Engineer: The surface our binder covers on L-rhamnose mutarotase from Lacipirellulaceae is a pocket of helices, strands and loops, with aromatic residues inside and several acidic ones nearby. The minibinder has 77 residues.

Target: MGAHYGPTNPSPEEQVASGVRRFASFVELVPEQEQQYRKMHAEVWPQVVAACKRANMRNYCIWIQEIGDKKYVFRHFEYTGSDPEADFAAVAEDPTIKEQWWPLTDGCMRPVPGTPADEMWREADLAMHLP

Starting binder: RRRDDRSMTEESRRRIRRALRLLRRRPSGESGEAAIAEFLRQNPDLSPEARERIIFLARLFLRRQSGEGISASLLSF

Backbone model:
């Protein structure tokens, strides 16, 4: 069962051609760290905001939802750049992100089953976009 | 009360942070996998959960440090 592309589900090529790609992902939220995670996102550090903007990310949304006896973080952002590998690598090299932000947020998360090895977030497939 | 569990969990978090600091500060060119293995060897009393966590977070760090193939799945905002 593969992807179904059409007028309201753009192919990867069509997303690139439109100039906007959309990323949706999810991860388990560590129960003891929920309040720390929420507090960090109520007042995201200006340096982290700036790093995201330099990486051409916009409309970055994070949702938290309980499913069964666990909580999960779902996130979506739009990417408007032309070279996501380079832009995301620049985020990973940012000293505030690398040395302060990620050590804290990584501590709040566990990958869900089915997440590829050595990755934190499980990627979701885009199935529909309606402008 | 879960005092003993909480205390062990807090100590595990401290040791995990220490492991990751050592990894970040290792000499240029020194193998990250070797640094992880040495830390685990010097800390045989870590719980299995703490050991797995250190290995996972260390490999995540090394993946990000490589600068190649940085996908959205590595961006922990």
């Amino acid at each position: 069962m593969g992807a179904h592309y059409g007028p309201t589900n753009p192919s990867p090529e069509e997303q690139v051609a439109s100039g906007v790609r959309r990323f949706a992902s999810f991860v388990e939220l560590v129960p003891e760290q929920e309040q720390q995670y929420r507090k960090m996102h109520a007042e995201v550090w200006p340096q982290v905001v700036a790093a995201c903007k330099r990486a051409n990310m916009r409309n970055y949304c994070i949702w938290i939802q309980e499913i069964g006896d666990k909580k999960y973080v779902f996130r979506h952002f739009e990417y408007t750049g032309s070279d996501p590998e380079a832009d995301f690598a620049a985020v990973a090299e940012d000293p505030t992100i690398k040395e302060q932000w990620w050590p804290l947020t990584d501590g709040c998360m566990r990958p869900v089953p089915g997440t590829p090895a050595d990755e934190m977030w499980r990627e979701a497939d885009l199935a529909m976009h309606l402008p | 009360r879960r005092r003993d569990d909480r205390s062990m969990t807090e100590e595990s978090r401290r040791r995990i942070r220490r492991a990751l600091r050592l990894l970040r500060r290792r000499p240029s060119g020194e193998s990250g996998e070797a640094a992880i293995a040495e830390f685990l060897r010097q800390n045989p009393d870590l719980s299995p959960e703490a050991r797995e966590r250190i290995i996972f977070l260390a490999r995540l760090f090394l993946r990000r440090q490589s600068g190649e193939g940085i996908s959205a799945s590595l961006l922990s905002f």

Analyst: None of these binders has been made or assayed, so structures and binding effects alike are predictions. Each mutant is compared with the parent sequence, the best binder up to that point.

Engineer: Should I prioritize R24A/F61Q when choosing which binders to make?

Analyst: Yes, predicted binding rises. In binder helix 1, R24 only grazes target P103, whereas A24 sits against target K98. In helix 3, Q61 largely gives up the contact F61 has with that lysine. Alanine may let helix 1 settle closer, since binder R13 gains target Q33 and binder R17 gains target P103 and L104. Neither replacement is isolated, and both enter the parent sequence.

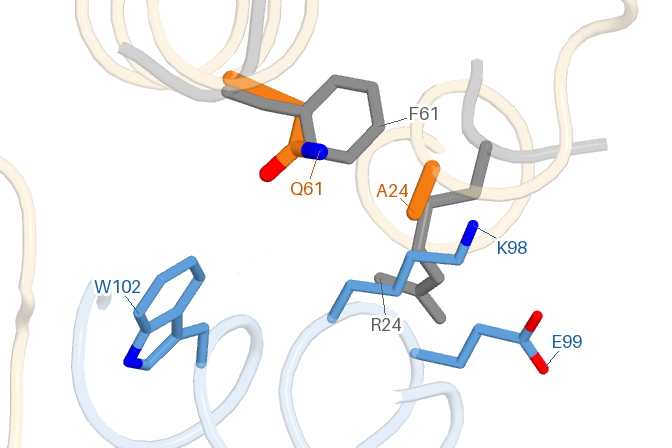
R24A/F61Q near target K98, E99 and W102, with the old binder laid onto the new pose, old side chains gray, new ones orange and target residues blue. Throughout, dashed lines are the polar contacts of just the one model drawn; only those that persist from model to model count as bonds in the text.

Engineer: Should F56H/S73W/S76W go into the affinity-maturation round?

Analyst: No, it seems to undermine modelled binding severely. Both serines lie in the binder's C-terminal tail: S73 hydrogen-bonds to target E119, M120, W121 and E123, and S76 to target W102, T105 and D106. The tryptophans lose those bonds and the binder shifts, suggesting they are too bulky. H56, in helix 3, also covers less of the target than phenylalanine.

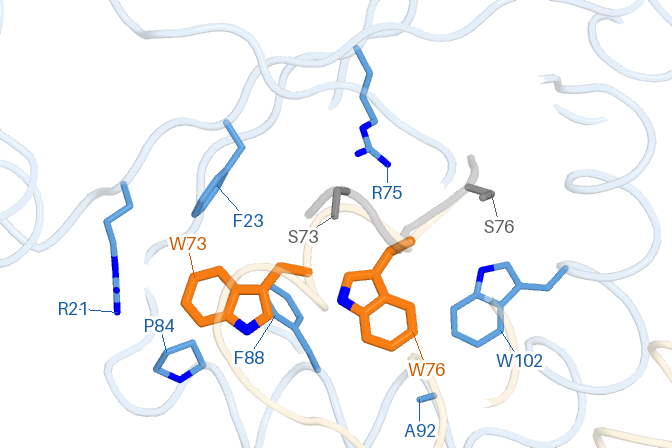
S73W/S76W with target F23, P84, F88 and W102, the old binder laid onto the new pose.

Engineer: Is binding diminished in the R21H/S71N/F77S mutant?

Analyst: Yes, greatly, the prediction says. The binder's terminal F77 fills a pocket of target V48, C52, Y60, V91, I97 and W101. Serine hydrogen-bonds to target Y60 and R75, which probably cannot repay the lost hydrophobic burial. Binder H21 also lets go of target E99, while N71 stays peripheral.

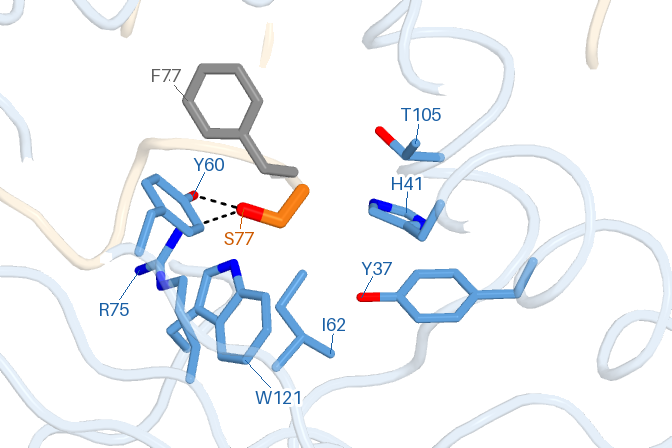
F77S among target Y37, Y60, R75 and W121.

Engineer: Would the binder bind better or worse after L60T/S73I?

Analyst: Much worse, as modelled. Binder L60, in helix 3, rests on target E119 and M120, and the shorter threonine reaches neither. Isoleucine at 73 keeps the serine's packing but loses its hydrogen bonds, including those of the backbone. Both replacements plausibly loosen the hold on the same target loop.

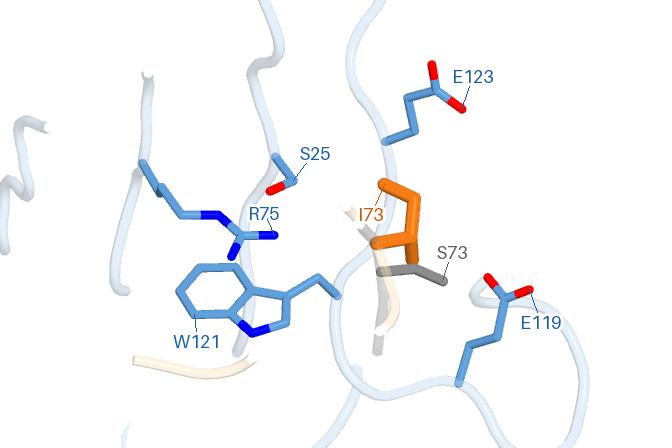
S73I beside target E119, W121 and E123.

Engineer: Is complex formation favoured or disfavoured by Q61Y/E68L/S76A?

Analyst: Strongly disfavoured in the prediction. Binder A76 keeps the backbone bonds to target W102 and T105 but has no hydroxyl for target D106. Binder Y61 merely brushes target K98, and L68 finds no lasting partner. Helix 1 also loses target P103 and L104, so the missing hydroxyl may be only part of the cost.

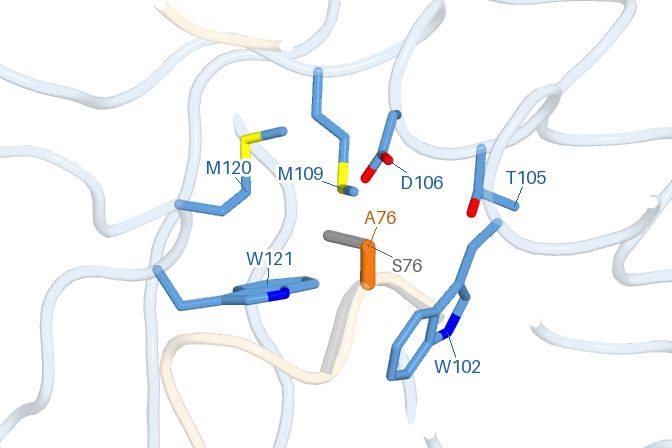
S76A beside target W102, T105 and D106.

Engineer: Does R13N/I70F deserve priority?

Analyst: No, expected binding falls. Binder N13 nearly loses target Q33. In the tail, F70 retains target F88 and A89 and adds A92 and W102. That broader packing does not yield a better design here, perhaps because helix 1 loosens, with binder R17 leaving target P103.

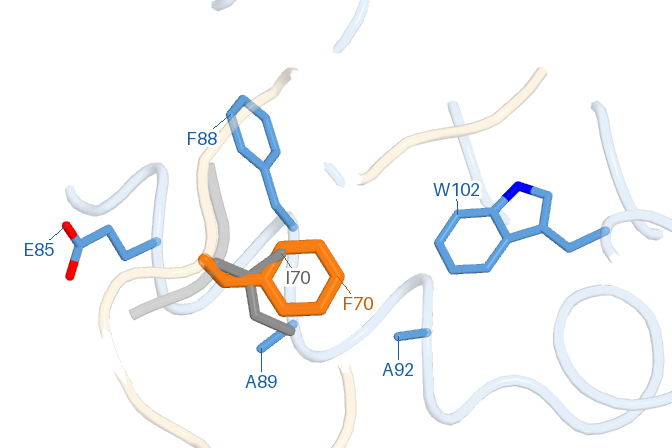
I70F against target F88, A89, A92 and W102.

Engineer: Does F56V/L74A belong in affinity maturation?

Analyst: No, it appears to cut predicted binding sharply. Binder F56 spreads across target P111, D118, E119 and M120, while valine reaches only the proline. Shortening binder L74 removes its contact with target E119 too. The smaller side chains probably leave this loop poorly covered, and helix 1 loses contacts as well.

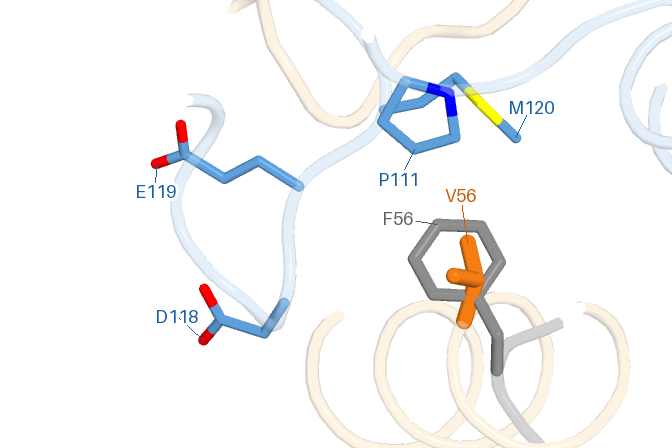
F56V beside target P111, D118, E119 and M120.

Engineer: Does Q61A/Q65E diminish binding?

Analyst: Yes, computed binding is diminished. In helix 3, E65 forms a salt bridge with target K98 where glutamine has no stable contact, and A61 drops two glancing contacts. Meanwhile binder R17 and R21 lose target P103 and E99, respectively, which may outweigh the new charge pair.

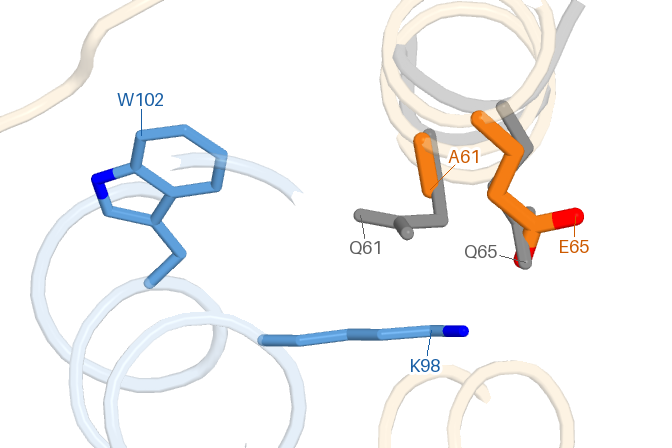
Q61A/Q65E near target K98 and W102.

Engineer: Is binding better or worse after L20Q/R21K/R64V?

Analyst: Far worse, by prediction. Binder R64, in helix 3, lies against target W102 and pairs with D106; valine does neither and meets target E93 instead. Binder position 20 trades target P103 for K98, and K21 loses target E99. The binder repositions, so these contacts probably help orient its helices together.

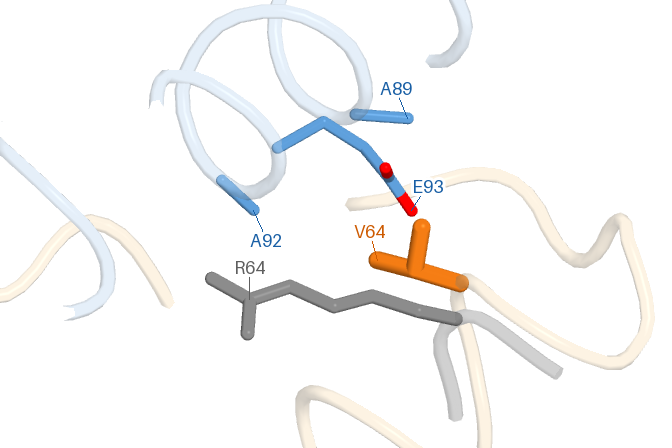
R64V near target A89, A92 and E93, the old binder laid onto the new pose.

Engineer: Does R25D/L60D favour or disfavour the complex?

Analyst: It is predicted to disfavour it heavily. In the parent sequence, R25 touches target E99, and L60 touches target E119 and M120. The mutant cannot be placed reliably, so its contacts are unknown. Repulsion is a reasonable guess, since both aspartates would face acidic surface.

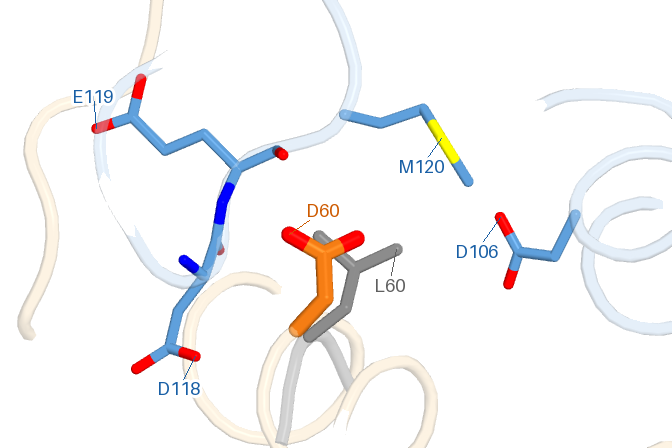
L60D near target D106, D118, E119 and M120, the mutant laid onto the earlier pose.

Engineer: Should R17H/L75F be high on my list to make?

Analyst: No, predicted binding falls steeply. Binder H17 keeps target P103 and L104. Binder F75 keeps leucine's contacts with target F88 and W102 and adds M57 and V91. The contacts explain this poorly, though the ring might crowd the tail, as binder F77 loses its backbone bond to target H41.

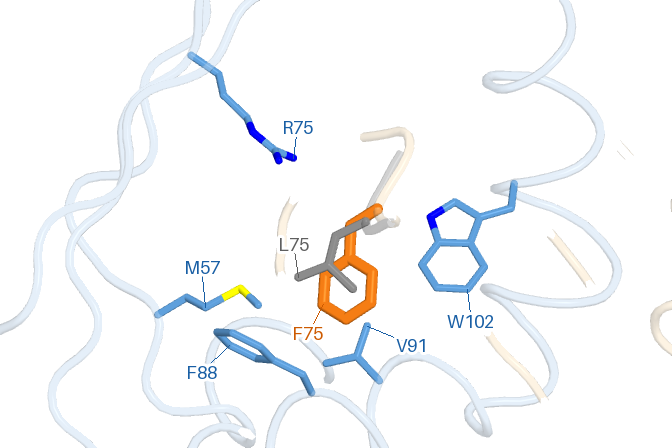
L75F among target M57, F88, V91 and W102.

Engineer: Should R63Y/F77M go forward to maturation?

Analyst: No, it seems to damage computed binding badly. Tyrosine removes the charge that binder R63, in helix 3, pairs with target E119, and methionine removes the tail's pocket-filling ring. Either could matter, but there is no trustworthy bound arrangement to show what the new side chains do.

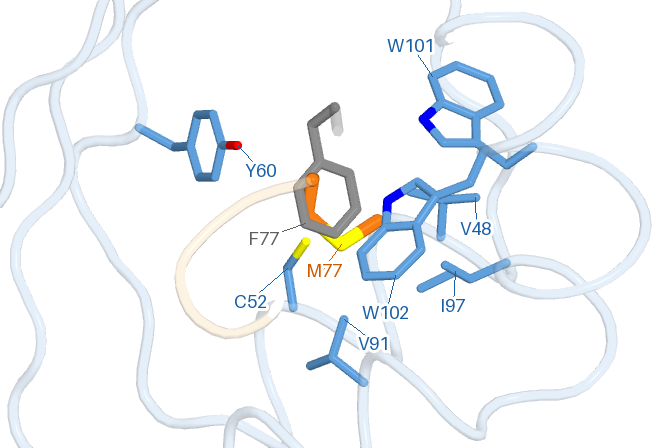
F77M with target V48, C52, Y60, V91 and I97.

Engineer: Is binding reduced in the R53W/F56L/R64M mutant?

Analyst: Yes, a large reduction is expected. In the parent sequence, R53 hydrogen-bonds to the target backbone at D106, G107 and M109, F56 covers target P111 and M120, and R64 pairs with target D106. The mutant's placement is uncertain, but losing two arginines and a ring plausibly strips helix 3 of its grip.

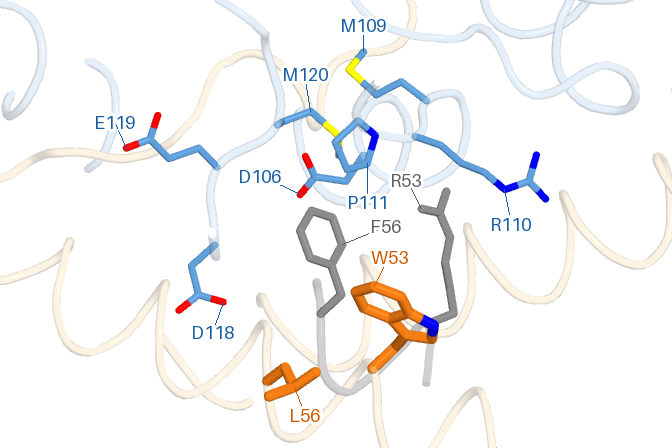
R53W/F56L near target D106, M109, P111 and M120, the mutant laid onto the earlier pose.

Engineer: Would L75R/S76D make it bind better or worse?

Analyst: Much worse, going by the prediction. Arginine at binder position 75 abandons target F88 and W102 for a salt bridge with E119. Binder D76 holds no lasting contact, and the binding geometry changes. Charge probably suits neither site: one is hydrophobic, and the other adjoins the target's acidic D106.

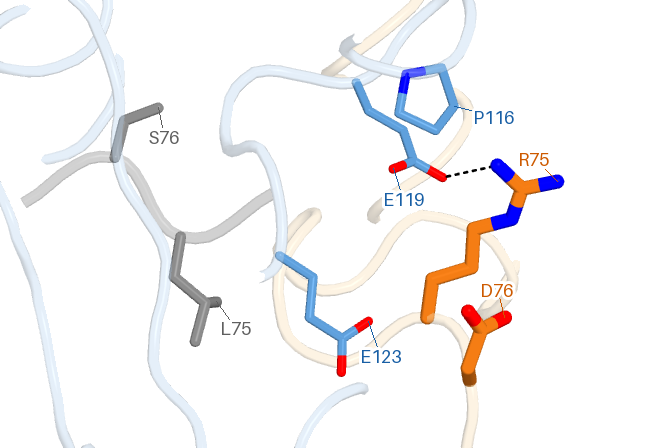
L75R/S76D with target P116, E119 and E123, the old binder laid onto the new pose.

Engineer: Is association favoured or disfavoured by R13Q/L75F/F77M?

Analyst: Strongly disfavoured, as computed. Binder M77 still reaches target V48, C52 and Y60, but loses V91, I97, W101 and the backbone bonds to Y37 and H41. Binder F75 trades target F88 for M57 and V91, and Q13 adds target G107. An underfilled pocket is a likely contributor, though no replacement is isolated.

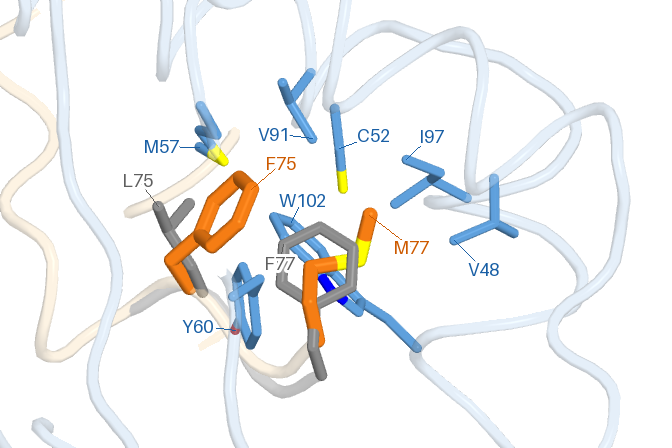
L75F/F77M among target V48, C52, M57, Y60, V91 and W102.

Engineer: Should I prioritize D4F/I70V?

Analyst: Yes, modelled binding rises. Near the binder's N-terminus, D4 has no steady partner, whereas F4 lies against target E28, P31 and R110. Binder V70 keeps target F88 and A89 with one carbon fewer. The gain could come from the new patch, the removed negative charge or a neater tail fit. Both replacements join the parent sequence.

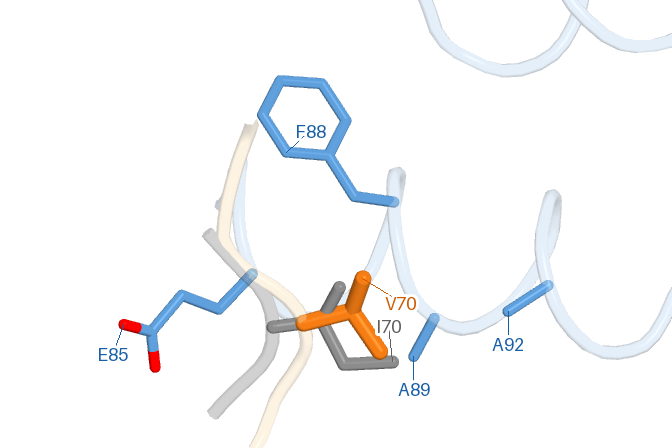
I70V beside target E85, F88, A89 and A92.

Engineer: Should maturation include L57A/R64Y/V70I?

Analyst: No, it seems to weaken predicted binding drastically, leaving no dependable pose. Binder L57 and R64 both engage target D106, by packing and by a salt bridge. Since V70I restores a residue that earlier parent sequences accommodate, the two helix 3 replacements are the likelier cause.

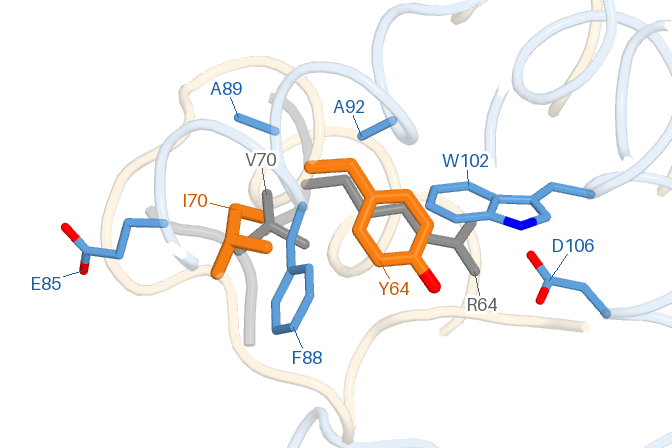
R64Y/V70I with target F88, A89, W102 and D106.

Engineer: Is binding diminished with R17D/R21M/L60R?

Analyst: Yes, expected binding is far lower. Binder D17 loses target P103 and L104, and M21 only skims target E99 and P103. Binder R60 keeps target M120 and gains a salt bridge to D106, but binder S73 loses its backbone bond to target M120. A looser helix 1 and a disturbed tail may together outweigh that bridge.

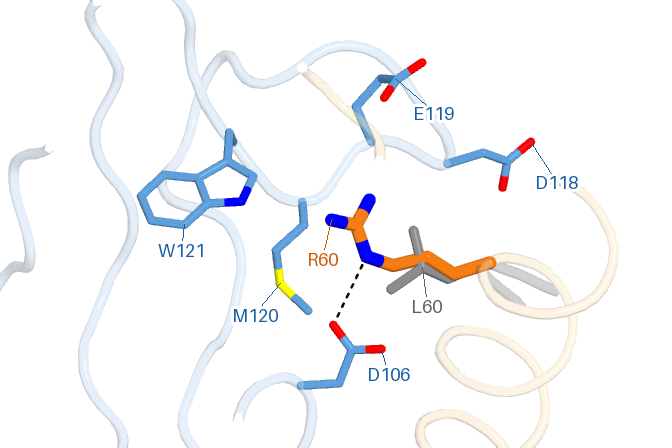
L60R near target D106, E119 and M120.

Engineer: Would binding be better or worse after R13Y/E68K/S76N?

Analyst: Better, in the prediction. Binder Y13 exchanges arginine's salt bridge with target E32 for a hydrogen bond and packing against E32 and Q33. Binder N76 preserves serine's hydrogen bonds and adds one to target W121, probably because its amide can serve more partners. K68 has no stable contact, but removes a binder acid near target E85. The credit cannot be divided, and all three are kept.

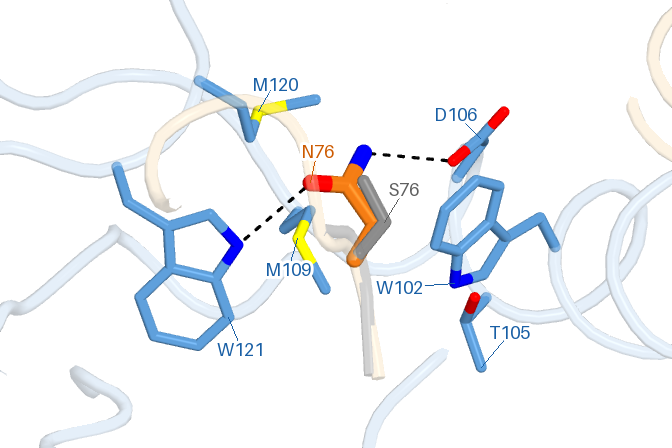
S76N among target W102, T105, D106, M120 and W121.

Engineer: Which design is best overall?

Analyst: The one carrying D4F/R13Y/R24A/F61Q/E68K/I70V/S76N. It is predicted to bind far better than the starting binder, with a confidently modelled interface.

Its sequence: RRRFDRSMTEESYRRIRRALRLLARRPSGESGEAAIAEFLRQNPDLSPEARERIIFLARLQLRRQSGKGVSASLLNF

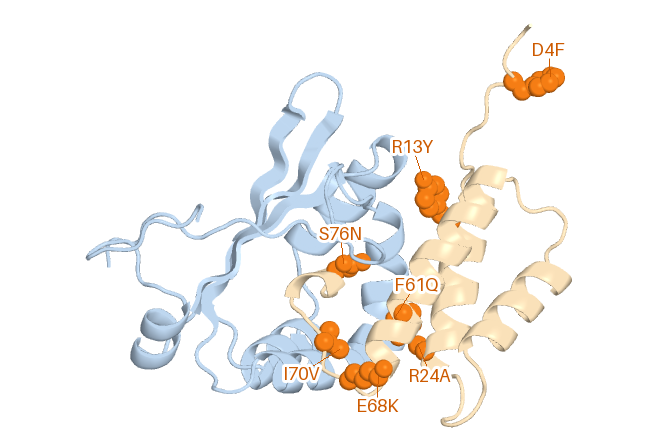
The whole final complex, with the target pale blue, the binder pale orange and side chains that differ from the start as orange spheres.

Engineer: What does this target want from a binder?

Analyst: Because the replacements come in groups, the preferences are inferred. In the binder's tail, the predictions favour phenylalanine at 77 for the hydrophobic pocket, leucine at 75, a compact hydrophobe at 70, and small, neutral hydrogen-bonding residues: serine at 73 and asparagine or serine at 76.

On binder helix 3, they favour F56 and L60 over the target loop around M120, L57 against target D106, and arginines at 53, 63 and 64 for the target's backbone and acids. On helix 1, they favour Y13, L20 and a small residue at 24, with arginines at 17, 21 and 25 along the target helix bearing E99 and P103.

They disfavour bulk at binder positions 73 and 76, charge at 75 and 76, a ring at 75, smaller side chains at 56, 60 and 77, and acids facing the target's acidic surface. An added contact or salt bridge seldom seems to pay when these anchors are disturbed.